Client: What is the starting design, and how does it sit on its target?

Consultant: It is a nanobody against an alpha/beta fold hydrolase from Streptomycetaceae, possibly one domain of it, and the predictions give it no reliable placement. All structures and effects here are computed, and none is confirmed by experiment.

Client: These are the sequences, numbered sequentially rather than by an antibody scheme.

Target: MPALHHLLTSDADIAFWDEGEGDAVLLVHGSFGADWFAPLAGLLPGLRVVRTHRAGYGRSRDRSGRLSVTGHTRHLAEVLGAQGIGQAHVVGHSTGGTHALQLAAAHPGIVRSMVLVEAALP

Starting nanobody: QVQLVESGGGLVQAGGSLRLSCAASGSGVSIIDAGWYRQAPGKQRDFLAVIYSSGTTYYADSVKGRFTISRDNAKNTAYLQMNSLKVEDTAVYYCAAGIFDNYLNLYWGQGTQVTVSS

Folding the sequences together gives this model.
Amino acid sequence: MPALHHLLTSDADIAFWDEGEGDAVLLVHGSFGADWFAPLAGLLPGLRVVRTHRAGYGRSRDRSGRLSVTGHTRHLAEVLGAQGIGQAHVVGHSTGGTHALQLAAAHPGIVRSMVLVEAALP
Amino acid sequence: QVQLVESGGGLVQAGGSLRLSCAASGSGVSIIDAGWYRQAPGKQRDFLAVIYSSGTTYYADSVKGRFTISRDNAKNTAYLQMNSLKVEDTAVYYCAAGIFDNYLNLYWGQGTQVTVSS
């Protein structure tokens, strides 16, 4: 069973999984299905796979009351930083794709490549 | 600011049809993705269907083939066409949507009652 971790930030409690070795991949869920990527996370041999529940979803708590896109994006960067990951490939689904794009814009150099699935852009 | 307004619920005979609507309102808002859930008394809220901005849809097995989710982006509205209704479809139906705003959180409607009589 993959081990569940928690990162306490200034404004949230972020549940995440960090499994495997190799190049890091961050999986970012959308608005429908906090565990949407869980089946895929178990099928990526040779990669270090990081999967989160964004604040207010699944096992994560939003302590701020209402997080913005920037707040959700900051949590992604904080999880990667806490796990010692300087760069990751990022896969985003739906609104998770928007957060992946904002991560690349707000934190230059942290996103190595990007796959967007069903993403809608503003 | 953002509101989801459900309509189209009511009483219907078994075998009948209903069409639920979910309109998103607010200045400058548009739906990214939308879904429908239902909750019968004493039960957990169950996922029914989702439609993404691409038009891709997914359905729960219990309603596949009977329910159709669709959207009209010009009206900022999602629909659930419910055919071949059964007594066990009786529930409060909830719309949920991801909205293009500064938050990208999931928004919920207040729910609309659907009652299917035998």

What does Y103I do, in the binder's CDR3?

Consultant: Y103 has no known partners yet. The substitution is predicted to impair binding, and with the placement still uncertain, no contact explains why. The starting design remains the template, the best so far, on which each new design is built.

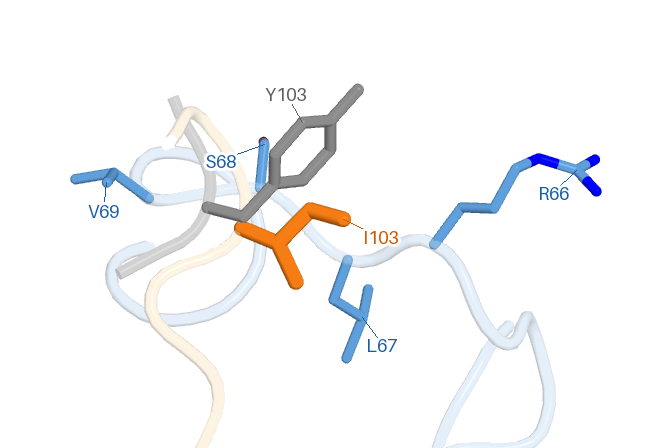
Y103I near target R66, L67, S68 and V69, with the old side chain gray, the new one orange and target residues blue. In every panel, a dashed line is a polar contact in that particular model; the text goes by what most predictions agree on, which may be fewer bonds.

Client: And Y52F, in CDR2?

Consultant: Y52 also lacks defined contacts. Removing its hydroxyl leaves predicted binding about the same and the placement unresolved, so the tyrosine stays.

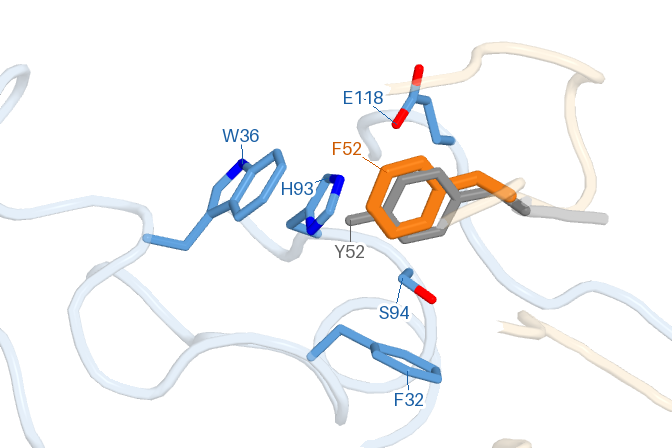
Y52F near target F32, W36, H93, S94 and E118.

Client: What about T56S/Y103N, in CDR2 and CDR3?

Consultant: Neither original residue can be placed against the target. The pair is predicted to impair binding and is dropped. No contacts emerge to account for it.

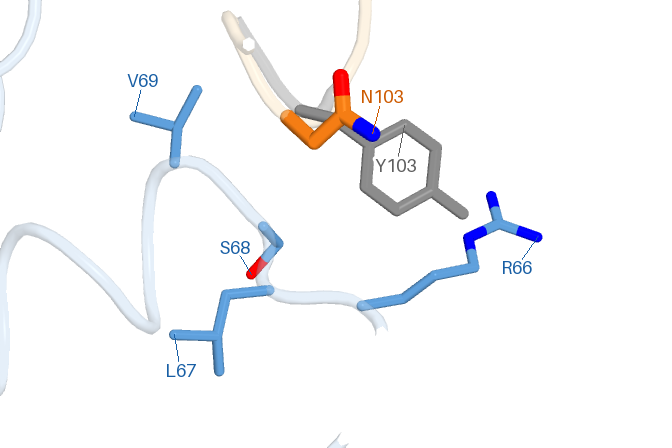
Y103N near target R66, L67, S68 and V69.

Client: How does S54V fare, in CDR2?

Consultant: S54 has no established partner. Valine is predicted to improve binding, and this design becomes the template. The nanobody now settles into a position, with V54 against target E118. The branched side chain may cover the glutamate's nonpolar stem better than serine can.

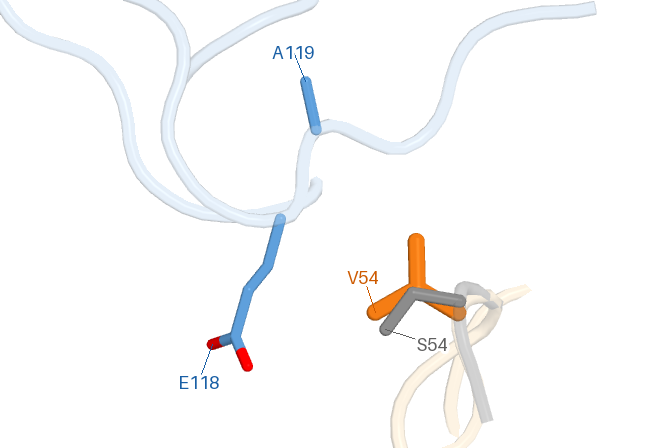
S54V beside target E118 and A119.

Client: What happens with S53I/L106S?

Consultant: S53 in CDR2 grazes target E118, A119 and A120, while L106 in CDR3 rests on target S31 and F32. Together the substitutions are predicted to impair binding severely, and the placement dissolves. Isoleucine may crowd one loop, or serine may leave the other uncovered.

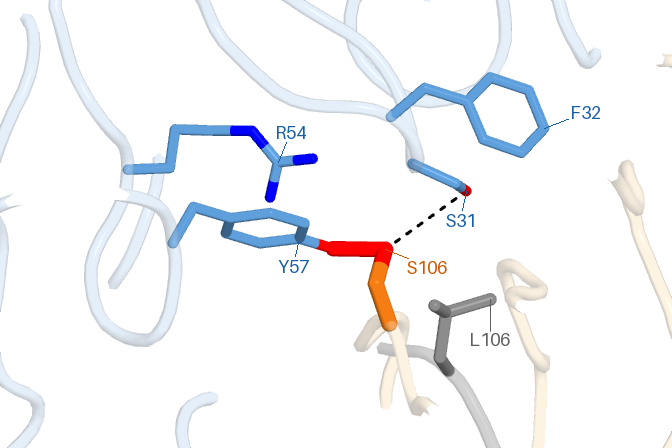
L106S near target S31, F32, R54 and Y57.

Client: And Y52P/N102S?

Consultant: Y52 lies against target H93 and S94, and N102 in CDR3 shares a backbone hydrogen bond with target V69. Here too the design is predicted to impair binding greatly, leaving no dependable pose. Proline removes a ring and restricts the backbone, a plausible cause, though N102S could contribute.

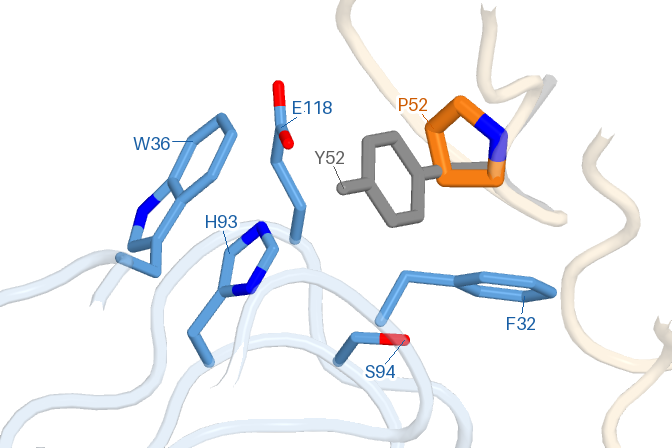
Y52P near target F32, W36, H93, S94 and E118.

Client: What about the CDR3 neighbors, Y103P/L104F?

Consultant: Y103 contacts target R66 and S68, and L104 nestles against target V69, T98 and H99. Predicted binding is heavily impaired, and the interface is no longer defined. A proline beside a bulkier residue may distort the loop.

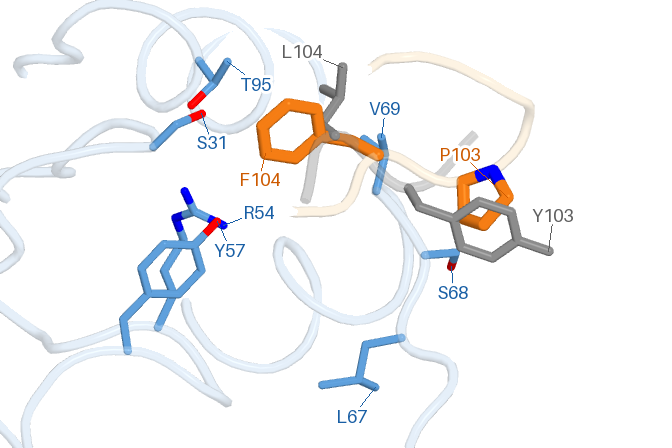
Y103P/L104F near target S31, R54, Y57, L67, S68, V69 and T95.

Client: Does F100L, also in CDR3, change anything?

Consultant: F100 only brushes target A120. Binding is predicted to be essentially unchanged, so the template stands. Leucine makes no lasting contact, which suggests the ring contributes little.

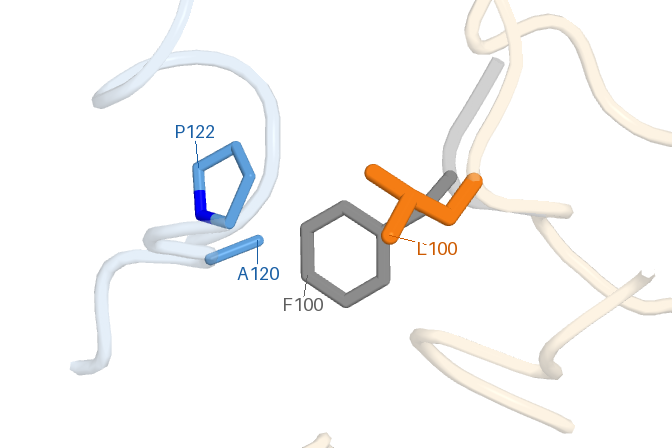
F100L near target A120 and P122.

Client: And G35P, in CDR1?

Consultant: G35 makes glancing contact with target F32. Proline is predicted to impair binding, and the pose becomes uncertain. It may strain the binder's backbone or take up room that the target's ring needs.

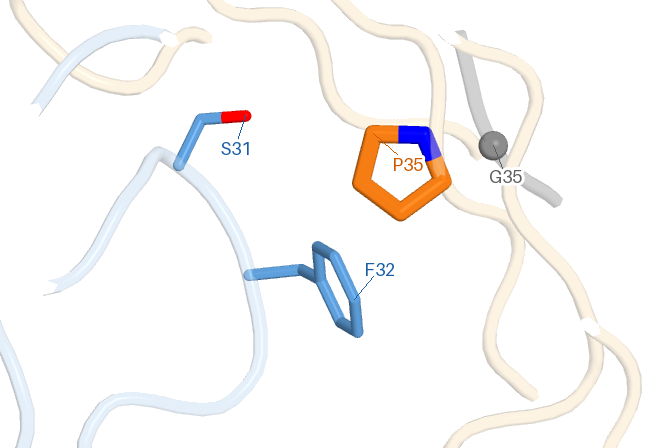
G35P near target S31 and F32.

Client: What does Y52F/A96D do?

Consultant: Y52 meets target H93 and S94, and A96, at the base of CDR3, touches target F32. This combination is predicted to impair binding sharply, with no settled placement. Y52F alone is neutral in the starting design, so suspicion falls on burying aspartate's charge beside a nonpolar ring.

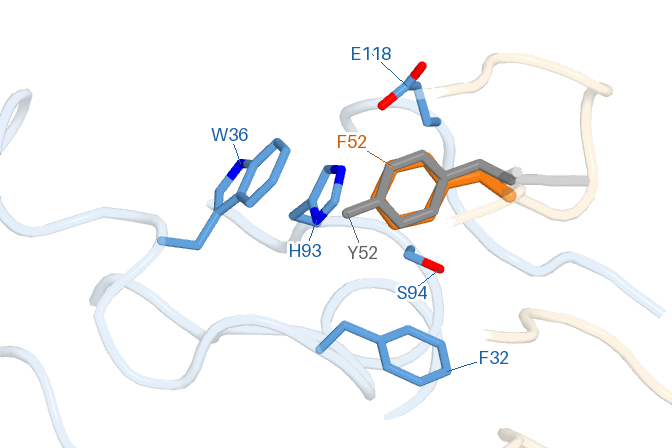
Y52F near target F32, W36, H93, S94 and E118.

Client: How about V54A/L104F?

Consultant: V54 leans on target E118, and L104 on target V69, T98 and H99. These substitutions are predicted to impair binding and leave the pose unresolved. Alanine may give up valine's packing, or phenylalanine may fit poorly; neither is isolated.

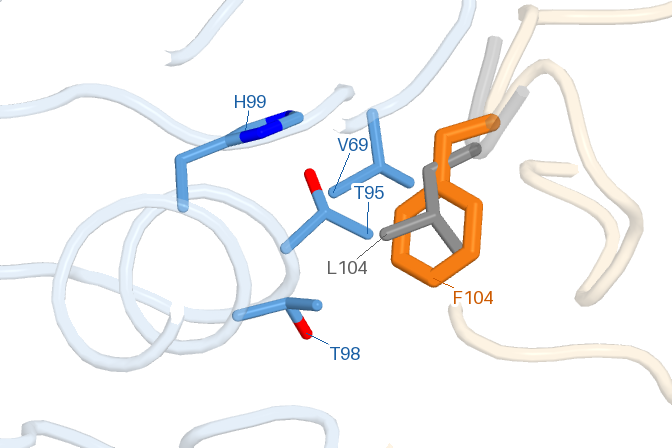
L104F near target V69, T95, T98 and H99.

Client: And G35Y/F100L?

Consultant: Both positions touch the target lightly, G35 at F32 and F100 at A120. The prediction is a large impairment of binding, with no reliable pose. F100L is neutral alone, so tyrosine is the likely cause. Like proline, it may fill space that glycine leaves for target F32.

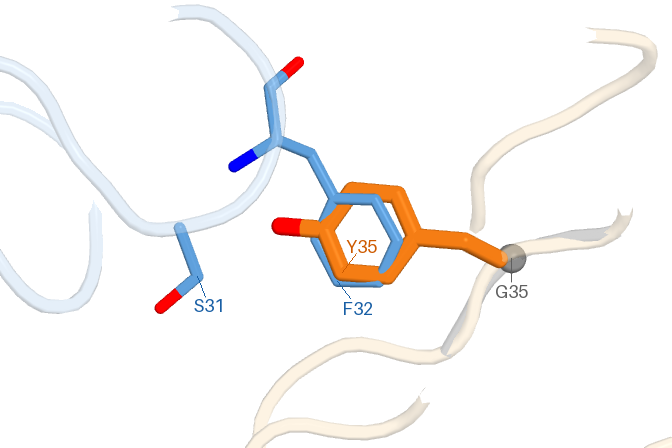
G35Y laid onto the template's pose, near target S31 and F32.

Client: What if the substitution is F100A?

Consultant: That trims away the ring skimming target A120. Predicted binding holds about level, and the template is unchanged. Alanine finds no steady partner, again suggesting that this side chain carries little.

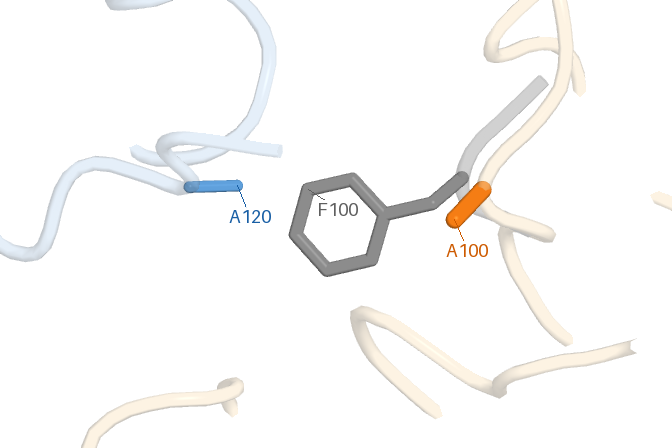
F100A near target A120.

Client: What about Y52E/G98Y?

Consultant: Y52 sits on target H93 and S94, while G98 in CDR3 just reaches target S31 and F32. The design is predicted to impair binding drastically and has no clear placement. Glutamate may be repelled by target E118, or tyrosine may be too bulky at position 98.

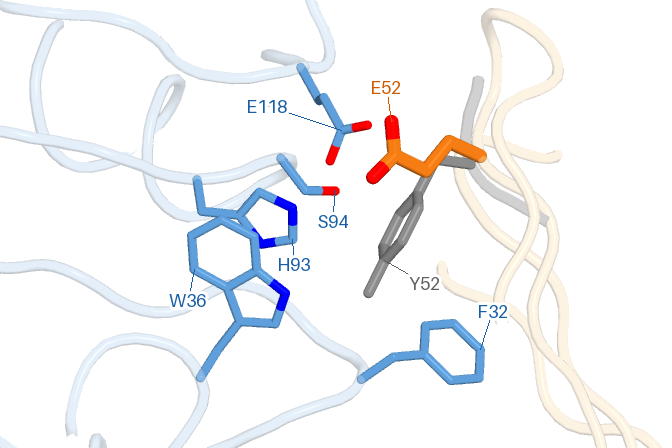
Y52E laid onto the template's pose, near target F32, W36, H93, S94 and E118.

Client: And V54T/T56S?

Consultant: Both residues press against target E118, and T56 also hydrogen bonds to it. No real change in binding is predicted, so neither substitution is kept. T54 retains the packing and adds a hydrogen bond, while S56 keeps its bond but loses its packing. The gain and loss may cancel.

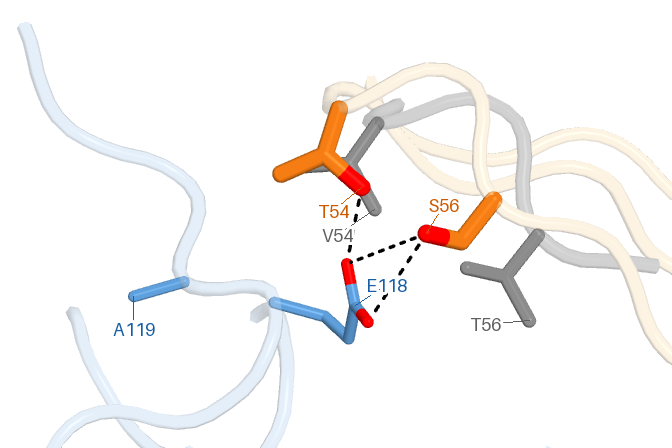
V54T/T56S beside target E118 and A119.

Client: How does Y52F/Y58R fare, both in CDR2?

Consultant: Y52 contacts target H93 and S94, and Y58 grazes target W36 and E118. The pair is predicted to improve binding and becomes the template. F52 now fits against target W36, H93 and E118, and R58 lies on target W36. Arginine suits an aromatic surface near an acidic residue, but its contribution is not separated from that of F52.

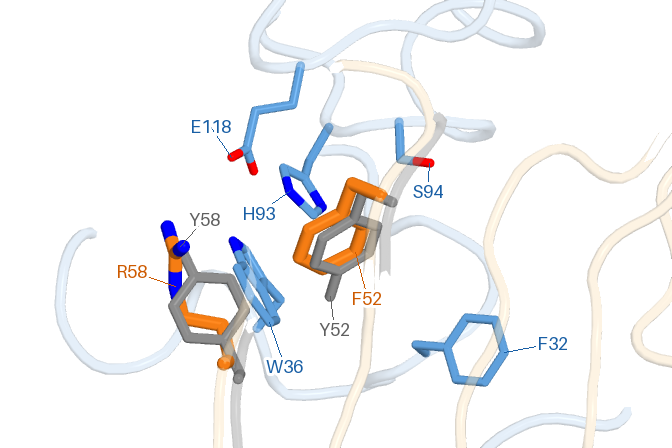
Y52F/Y58R near target F32, W36, H93, S94 and E118.

Client: What does G98E/F100L do?

Consultant: G98 scarcely reaches target S31 and F32, and F100 now rests on target P122. This design is predicted to improve binding, so both substitutions carry forward. E98 forms a salt bridge with target R54 and hydrogen bonds with target S31, Y57 and T95, while L100 stays on target P122. Since F100L alone is neutral in the earlier template, glutamate probably drives the gain by satisfying this polar cluster.

Other contacts shift too. Binder D33 gains a hydrogen bond to target S31, and a backbone bond from binder L104 to target L67 replaces that from binder N102 to target V69. Binder Y103 leaves target S68, and L104 leaves target T98.

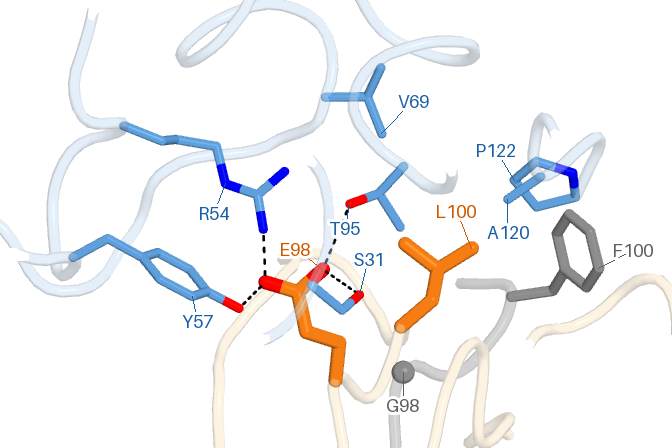
G98E/F100L near target S31, R54, Y57, V69, T95, A120 and P122.

Client: And L106F?

Consultant: L106 lies against target F32 and Y57. With phenylalanine, predicted binding improves, giving a new template. F106 keeps both partners and adds target S31, while binder E98 shifts its packing from target Y57 to T95. A broad ring probably covers the two aromatic neighbors more fully.

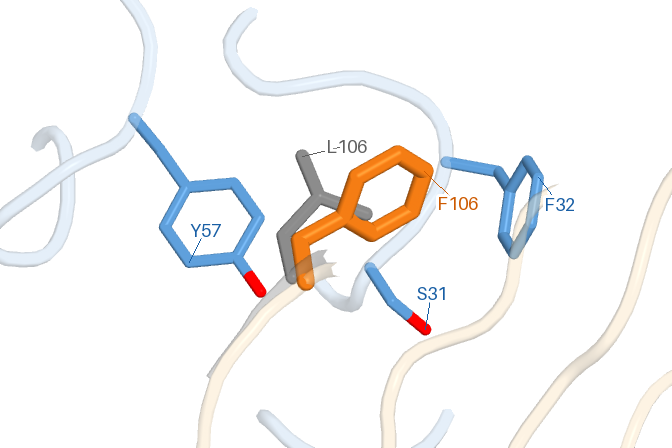
L106F beside target S31, F32 and Y57.

Client: What about Y103L/F106R?

Consultant: Y103 contacts target R66 and L67, and F106 spans target S31, F32 and Y57. The pair is predicted to impair binding and is set aside. L103 keeps both partners, but R106 retains only target Y57. That lost coverage is a plausible cause, though it is not isolated. New packing of binder I32 on target P122 and binder L104 on target V69 apparently does not compensate.

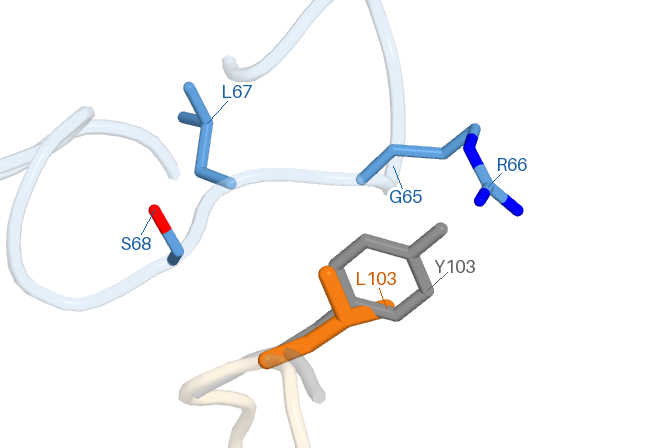
Y103L beside target G65, R66, L67 and S68.

Client: Which design is best overall?

Consultant: The one carrying Y52F/S54V/Y58R/G98E/F100L/L106F. It is predicted to bind far better than the start, with moderate confidence in the modelled interface.

Its sequence is: QVQLVESGGGLVQAGGSLRLSCAASGSGVSIIDAGWYRQAPGKQRDFLAVIFSVGTTRYADSVKGRFTISRDNAKNTAYLQMNSLKVEDTAVYYCAAEILDNYLNFYWGQGTQVTVSS

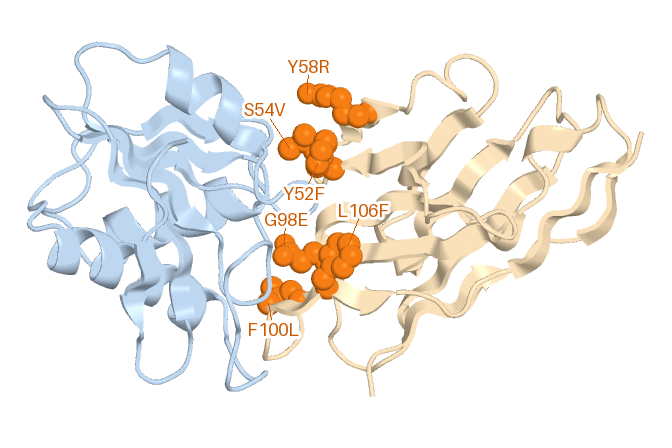
The whole final complex, with the target pale blue, the binder pale orange and side chains that differ from the start as orange spheres.

Client: So what does this target want from a binder?

Consultant: The predictions favor nonpolar cover for target F32, supplied by binder Y37, V50 and an aromatic F106. The neighboring polar cluster of target R54, Y57 and T95 suits glutamate at binder position 98, while binder D33 hydrogen bonds to target S31 and S94.

In CDR2, they favor a ring at 52 against target W36 and H93. Around target E118, they favor a small branched residue at 54, a hydroxyl at 56 and arginine at 58, which forms a salt bridge with it in the final model. In CDR3, Y103 and L104 hold the target's R66, L67 and H72, whereas position 100 tolerates smaller nonpolar side chains.

The predictions disfavor replacing binder G35 with proline or tyrosine, or Y103 with isoleucine. On weaker evidence from paired substitutions, they also argue against acidic residues at 52 or 96, proline at 52 or 103, phenylalanine at 104, and serine or arginine at 106.